# Designing a nanobody against the exodeoxyribonuclease 7 small subunit

The target is the exodeoxyribonuclease 7 small subunit from Clostridium bornimense.

Target sequence: MKDFEKKSVALEQIVKNLEDENLTLDKAMKEYEKGVFLAKELMDMLDTAESKINVLTSQGEKKFIDEEEEL

Starting nanobody, numbered sequentially along the chain: QVQLVESGGGLVQAGGSLRLSCAASGSTSGILNTGWYRQAPGKQRELVAVIRRYLSNIYADSVEGRSTISSDNAKNTVYLQLSSLKPEDTAVYYCNARKYYPDDDDDDDDYWGQGTQVTVSS

All structures and binding effects here are predicted from computer models, not measured.

## Mutant 1

Would a nanobody carrying L55Y and D103N be preferred over the starting design? No, the start is predicted to bind better. Its CDR2 residue L55 rests against target Y32, E33 and V36, while D103 in CDR3 lies near the like-charged target D3. The mutant has no reliable pose; tyrosine may be too bulky at 55.

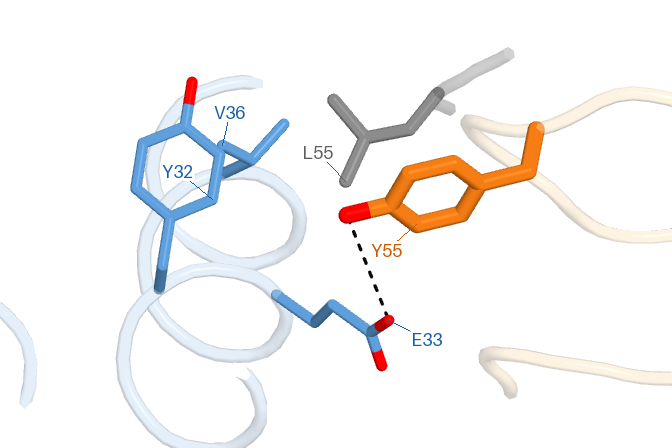
L55Y beside target Y32, E33 and V36, with the old side chain gray, the new one orange and target residues blue. The close-ups each come from a single predicted structure, whose polar contacts are dashed; the text goes by what most predictions agree on, which may be fewer bonds.

## Mutant 2

What is the predicted effect of N33S with Y54D? Negligible. Serine keeps CDR1's hydrogen bond to target E33, but aspartate gives up tyrosine's packing on target V36, F37 and K40. Binder R52 loses its salt bridge to E33, while binder D110 gains one to K30 and P102 meets F37, perhaps compensating. The start stays best.

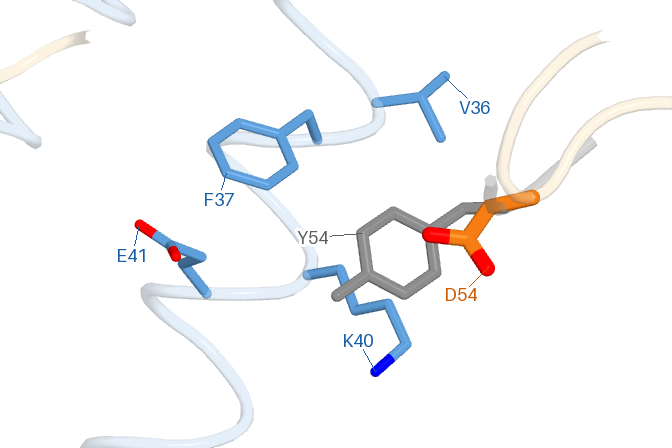
Y54D with target V36, F37, K40 and E41.

## Mutant 3

If L55M and D103G were the only changes, would predicted binding stay the same? Yes, roughly, so neither is kept. Methionine, flexible and nonpolar, covers target Y32, E33 and V36 as leucine does. Glycine removes the charge near target D3 and only grazes K6.

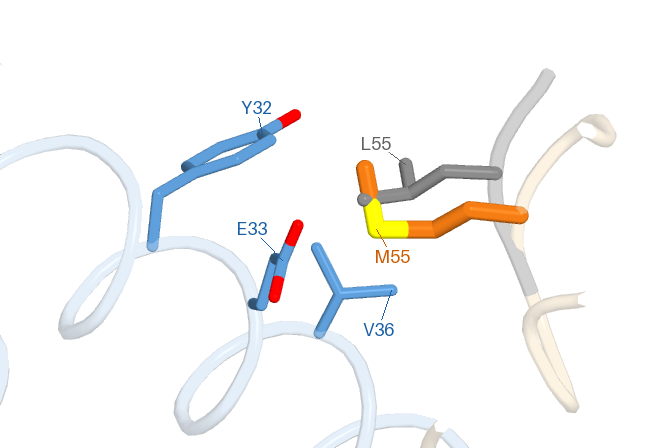
L55M with target Y32, E33 and V36.

## Mutant 4

Would the nanobody bind better or worse after D103Y and D108Q? Worse, the models suggest, and no dependable pose emerges. In CDR3, D108 forms a salt bridge with target K34 that neutral glutamine cannot make. That loss may matter, as may the added bulk at 103.

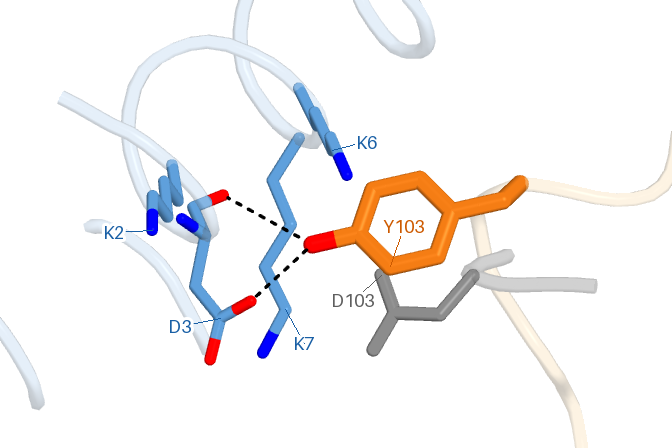
D103Y with target K2, D3, K6 and K7.

## Mutant 5

Does predicted binding get better or worse with G30T, R52Y, R53N and Y54F? Worse, most likely. G30 in CDR1 only brushes target F37, but the CDR2 mutations remove R52's salt bridge to target E33 and alter both R53 and Y54, which lie against F37. Without a trustworthy pose, no single cause stands out.

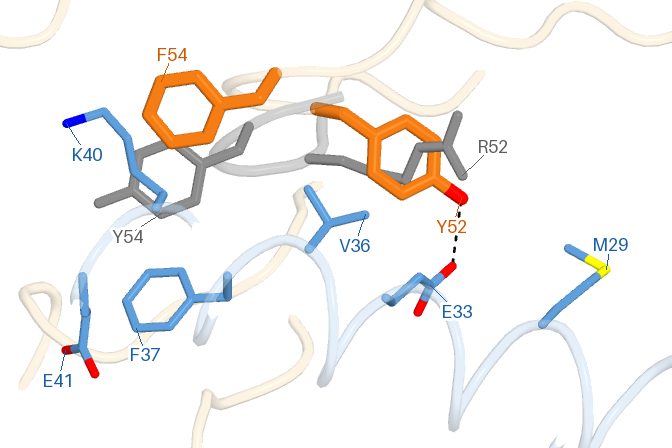
Y54F and R52Y with target M29, E33, V36, F37, K40 and E41.

## Mutant 6

Does the I58K, R98F mutant bind more tightly than the best design so far? Yes, far more tightly by prediction, and both mutations are carried forward. In CDR3, R98 lies against target K30 and pairs with E33. Phenylalanine gives up that salt bridge but packs against both K30 and K34, plausibly because a ring suits the lysines' hydrocarbon stems and removes a positive charge between them.

In CDR2, I58 makes no steady contact and K58 just grazes target M29. Binder framework residue Y37 gains a hydrogen bond to target D26, while R52 loses its salt bridge and R53 leaves F37. F98 looks the likelier contributor, but it is not tested alone.

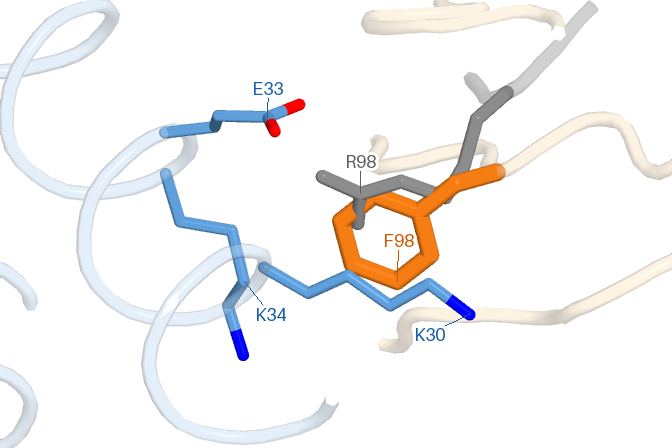
R98F with target K30, E33 and K34.

## Mutant 7

Would N33D, R52I, F98L and D108Y together be preferred over the best design so far? No, they are predicted to bind far worse, with no reliable pose. N33D puts a negative charge where asparagine hydrogen-bonds to target E33, which R52 also touches. F98L shrinks the side chain against target K30 and K34, and D108Y removes the salt bridge to K34. Any could contribute.

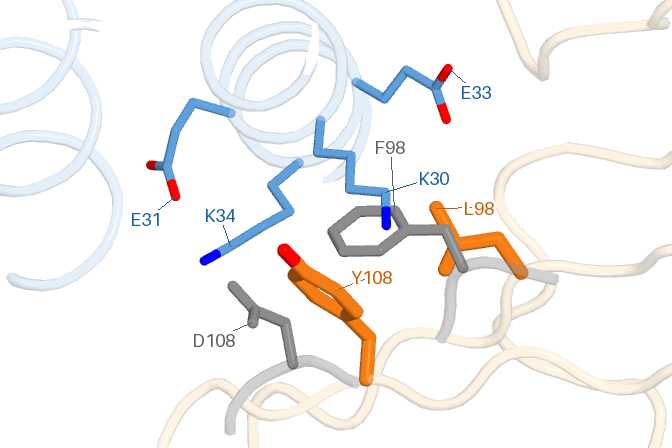
D108Y and F98L with target K30, E31, E33 and K34.

## Mutant 8

What verdict describes the predicted effect of N33S and Y54D on the current design? Improvement. Both are kept. S33 preserves the hydrogen bond to target E33, and D54 trades tyrosine's packing on target F37 for a salt bridge with K40. Binder R53 returns to F37, and framework L47 meets target M29. This pair makes no difference in mutant 2, where that salt bridge does not form, so its value apparently depends on the surrounding interface.

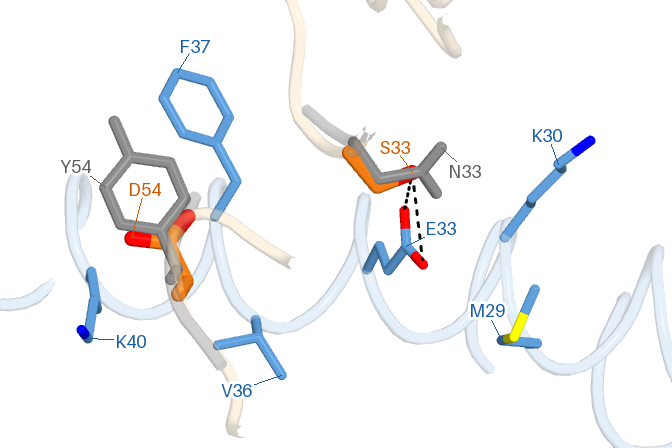
Y54D and N33S with target M29, K30, E33, V36, F37 and K40.

## Mutant 9

If only L32P and D110E were added, would predicted binding hold? No, it would fall sharply, and the pose becomes uncertain. L32 in CDR1 packs against target E33, K34 and F37; proline has less reach and constrains the backbone. Glutamate keeps D110's charge, but its extra length may disturb CDR3's salt bridge to target K30.

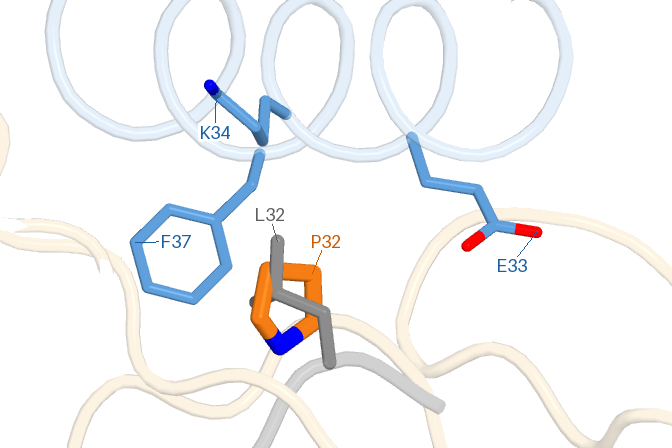
L32P with target E33, K34 and F37.

## Mutant 10

Would binding be better or worse after L32I and D103A? Far worse, by prediction. Isoleucine still meets target E33, K34 and F37, while A103 lacks D103's backbone hydrogen bond to target K6. Binder Y100 leaves target L38, which P102 picks up, and D106 leaves A10. CDR3 seems to shift, but these contacts do not fully explain so large a drop.

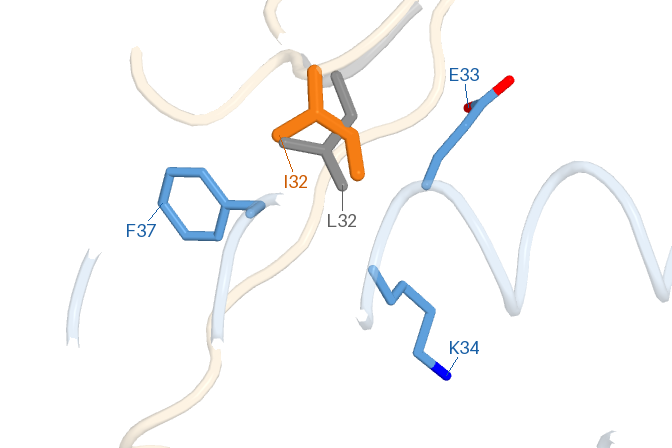
L32I with target E33, K34 and F37.

## Mutant 11

Which way does predicted binding move with S33I and R53H? Steeply down, most likely, with no credible pose. Isoleucine cannot replace serine's side-chain hydrogen bond to target E33, and the shorter histidine may not reach target F37 as R53 does.

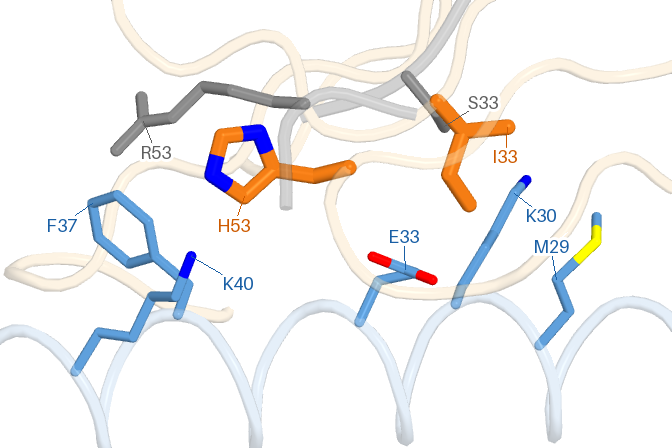
S33I and R53H with target M29, K30, E33, F37 and K40.

## Mutant 12

Does the S33G, D106N mutant bind more tightly than the best design so far? No, predicted binding is much weaker, and no pose is dependable. D106N neutralizes a CDR3 residue resting on target A10. Glycine removes the hydroxyl facing target E33, again suggesting that position 33 needs a hydrogen-bond donor.

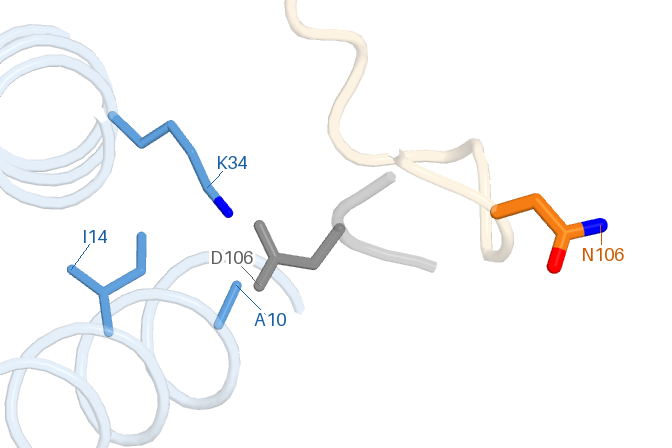
D106N, laid onto the earlier design's pose, with target A10, I14 and K34.

## Mutant 13

Would D54S, L55W, Y100S and D103Q be preferred? No, the best design so far is predicted to bind far better. The mutant, which has no reliable pose, loses the charge paired with target K40 and the CDR3 ring lying on target K34, F37 and L38. Tryptophan may also crowd position 55, while the effect on 103's backbone bond to target K6 is unclear.

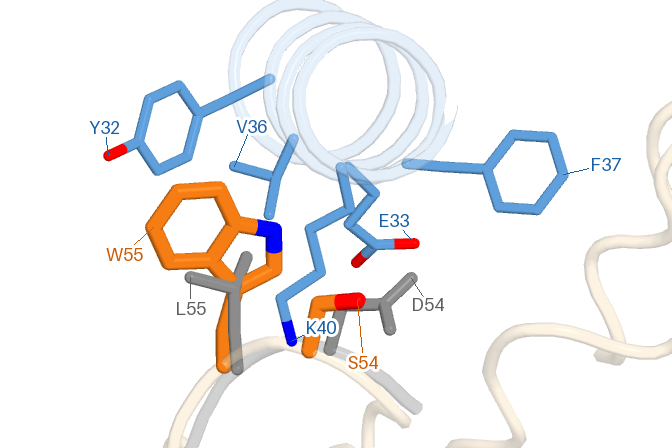
L55W and D54S, laid onto the earlier design's pose, with target Y32, E33, V36, F37 and K40.

## Mutant 14

What is predicted for G30N, T34V, D106G and D107S? Improvement. All four are kept, though none of the new residues steadily touches the target and position 106 loses its contact with target A10. Binder D103 gains a salt bridge to target K7 but also approaches the like-charged E41. The benefit may be indirect, through loop shape or less crowding of negative charge in CDR3.

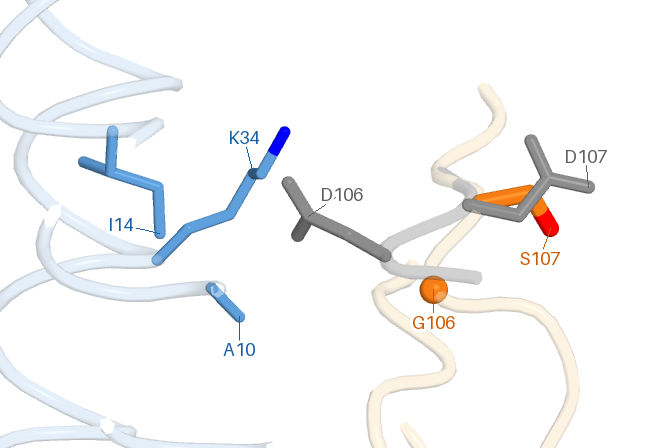
D106G and D107S with target A10, I14 and K34.

## Mutant 15

If R52N and D54Y were the only differences, would predicted binding stay the same? No, it would decrease. Asparagine scarcely reaches target E33, where R52 packs. Tyrosine regains target F37 but forfeits the K40 salt bridge, and binder R53 loses F37. The ring apparently cannot offset these losses.

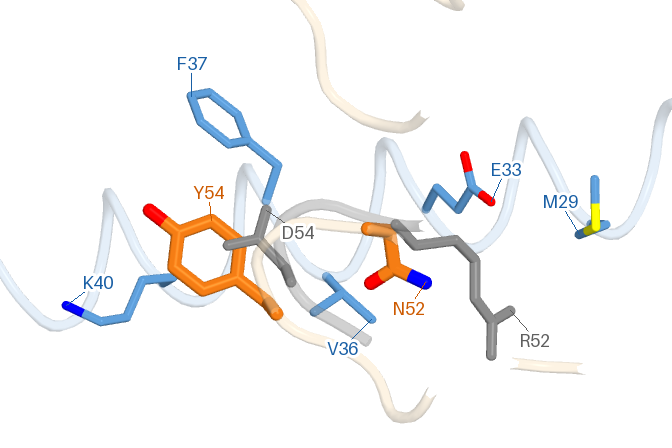
D54Y and R52N with target M29, E33, V36, F37 and K40.

## Mutant 16

Would binding be better or worse after S33P, R52K, R53W and Y100K? Much worse, the models suggest, with no convincing pose. Proline cannot donate a hydrogen bond to target E33, and the CDR2 mutations reshape side chains lying on E33 and F37. Y100K replaces the ring covering target F37 and L38 with a positive charge that K34 may repel.

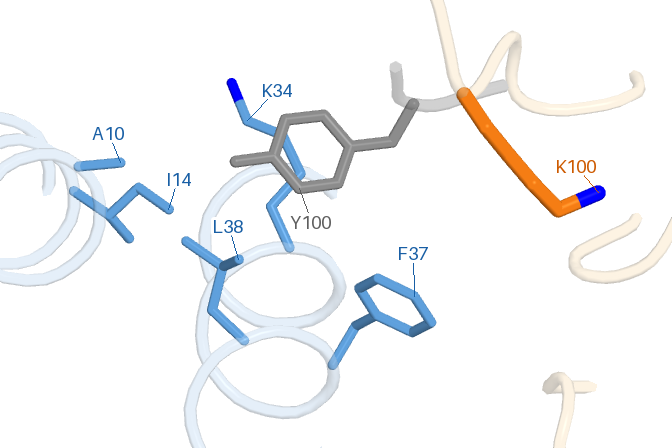
Y100K, laid onto the earlier design's pose, with target A10, I14, K34, F37 and L38.

## Mutant 17

Does predicted binding improve or worsen with D54N and F98L? It most likely worsens greatly. Asparagine, similar in size but uncharged, loses the salt bridge to target K40. Leucine keeps target K30 but no longer covers K34, and binder Y37 loses a hydrogen bond to K30. Both charge and ring may matter, though this pairing cannot separate them.

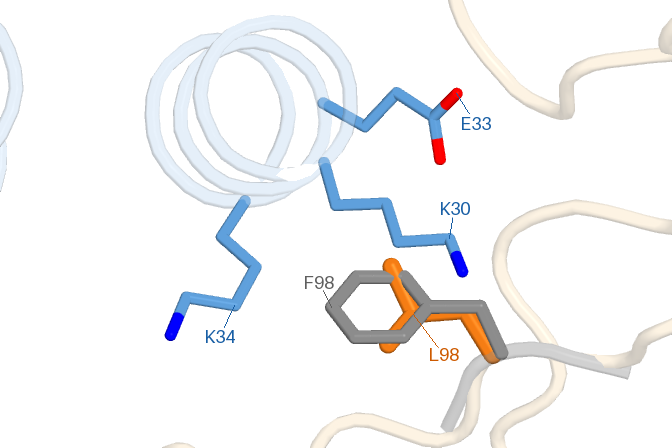
F98L with target K30, E33 and K34.

## What the target wants

The best design overall is mutant 14, predicted to bind far better than the start. It carries G30N, N33S, T34V, Y54D, I58K, R98F, D106G and D107S.

Final sequence: QVQLVESGGGLVQAGGSLRLSCAASGSTSNILSVGWYRQAPGKQRELVAVIRRDLSNKYADSVEGRSTISSDNAKNTVYLQLSSLKPEDTAVYYCNAFKYYPDDDGSDDDYWGQGTQVTVSS

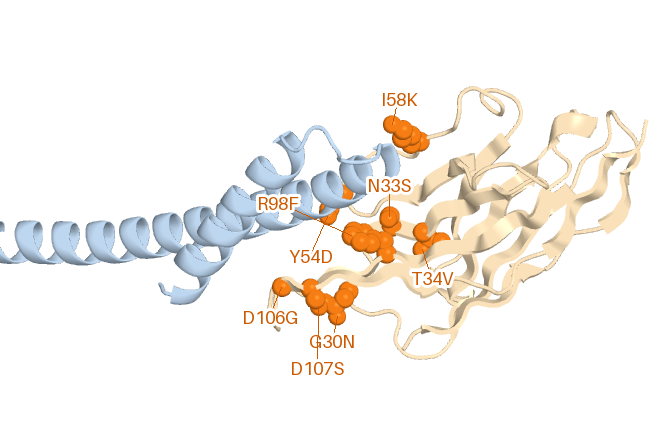
The final complex, with the target pale blue, the binder pale orange and side chains that differ from the start as orange spheres.

The predictions favor covering the target's helical face with nonpolar and aromatic side chains: binder F98 on K30 and K34, Y100 on K34, F37 and L38, L32 on E33, K34 and F37, and leucine or methionine at 55 on Y32 and V36. Binder R52 and R53 add packing on E33 and F37.

They also favor a small, neutral hydrogen-bond donor at binder position 33 for target E33, and acids facing the target's lysines: binder D54 with K40, D103 with K7, D108 with K34 and D110 with K30. Framework Y37 hydrogen-bonds to target D26 and K30, whereas binder positions 106 and 107 need no charge.

Since every mutant combines mutations, the cautions are inferences. The predictions discourage large rings at 55, replacing the rings at 98 or 100, proline or isoleucine at 32, losing the donor at 33, and neutralizing D54 or D108.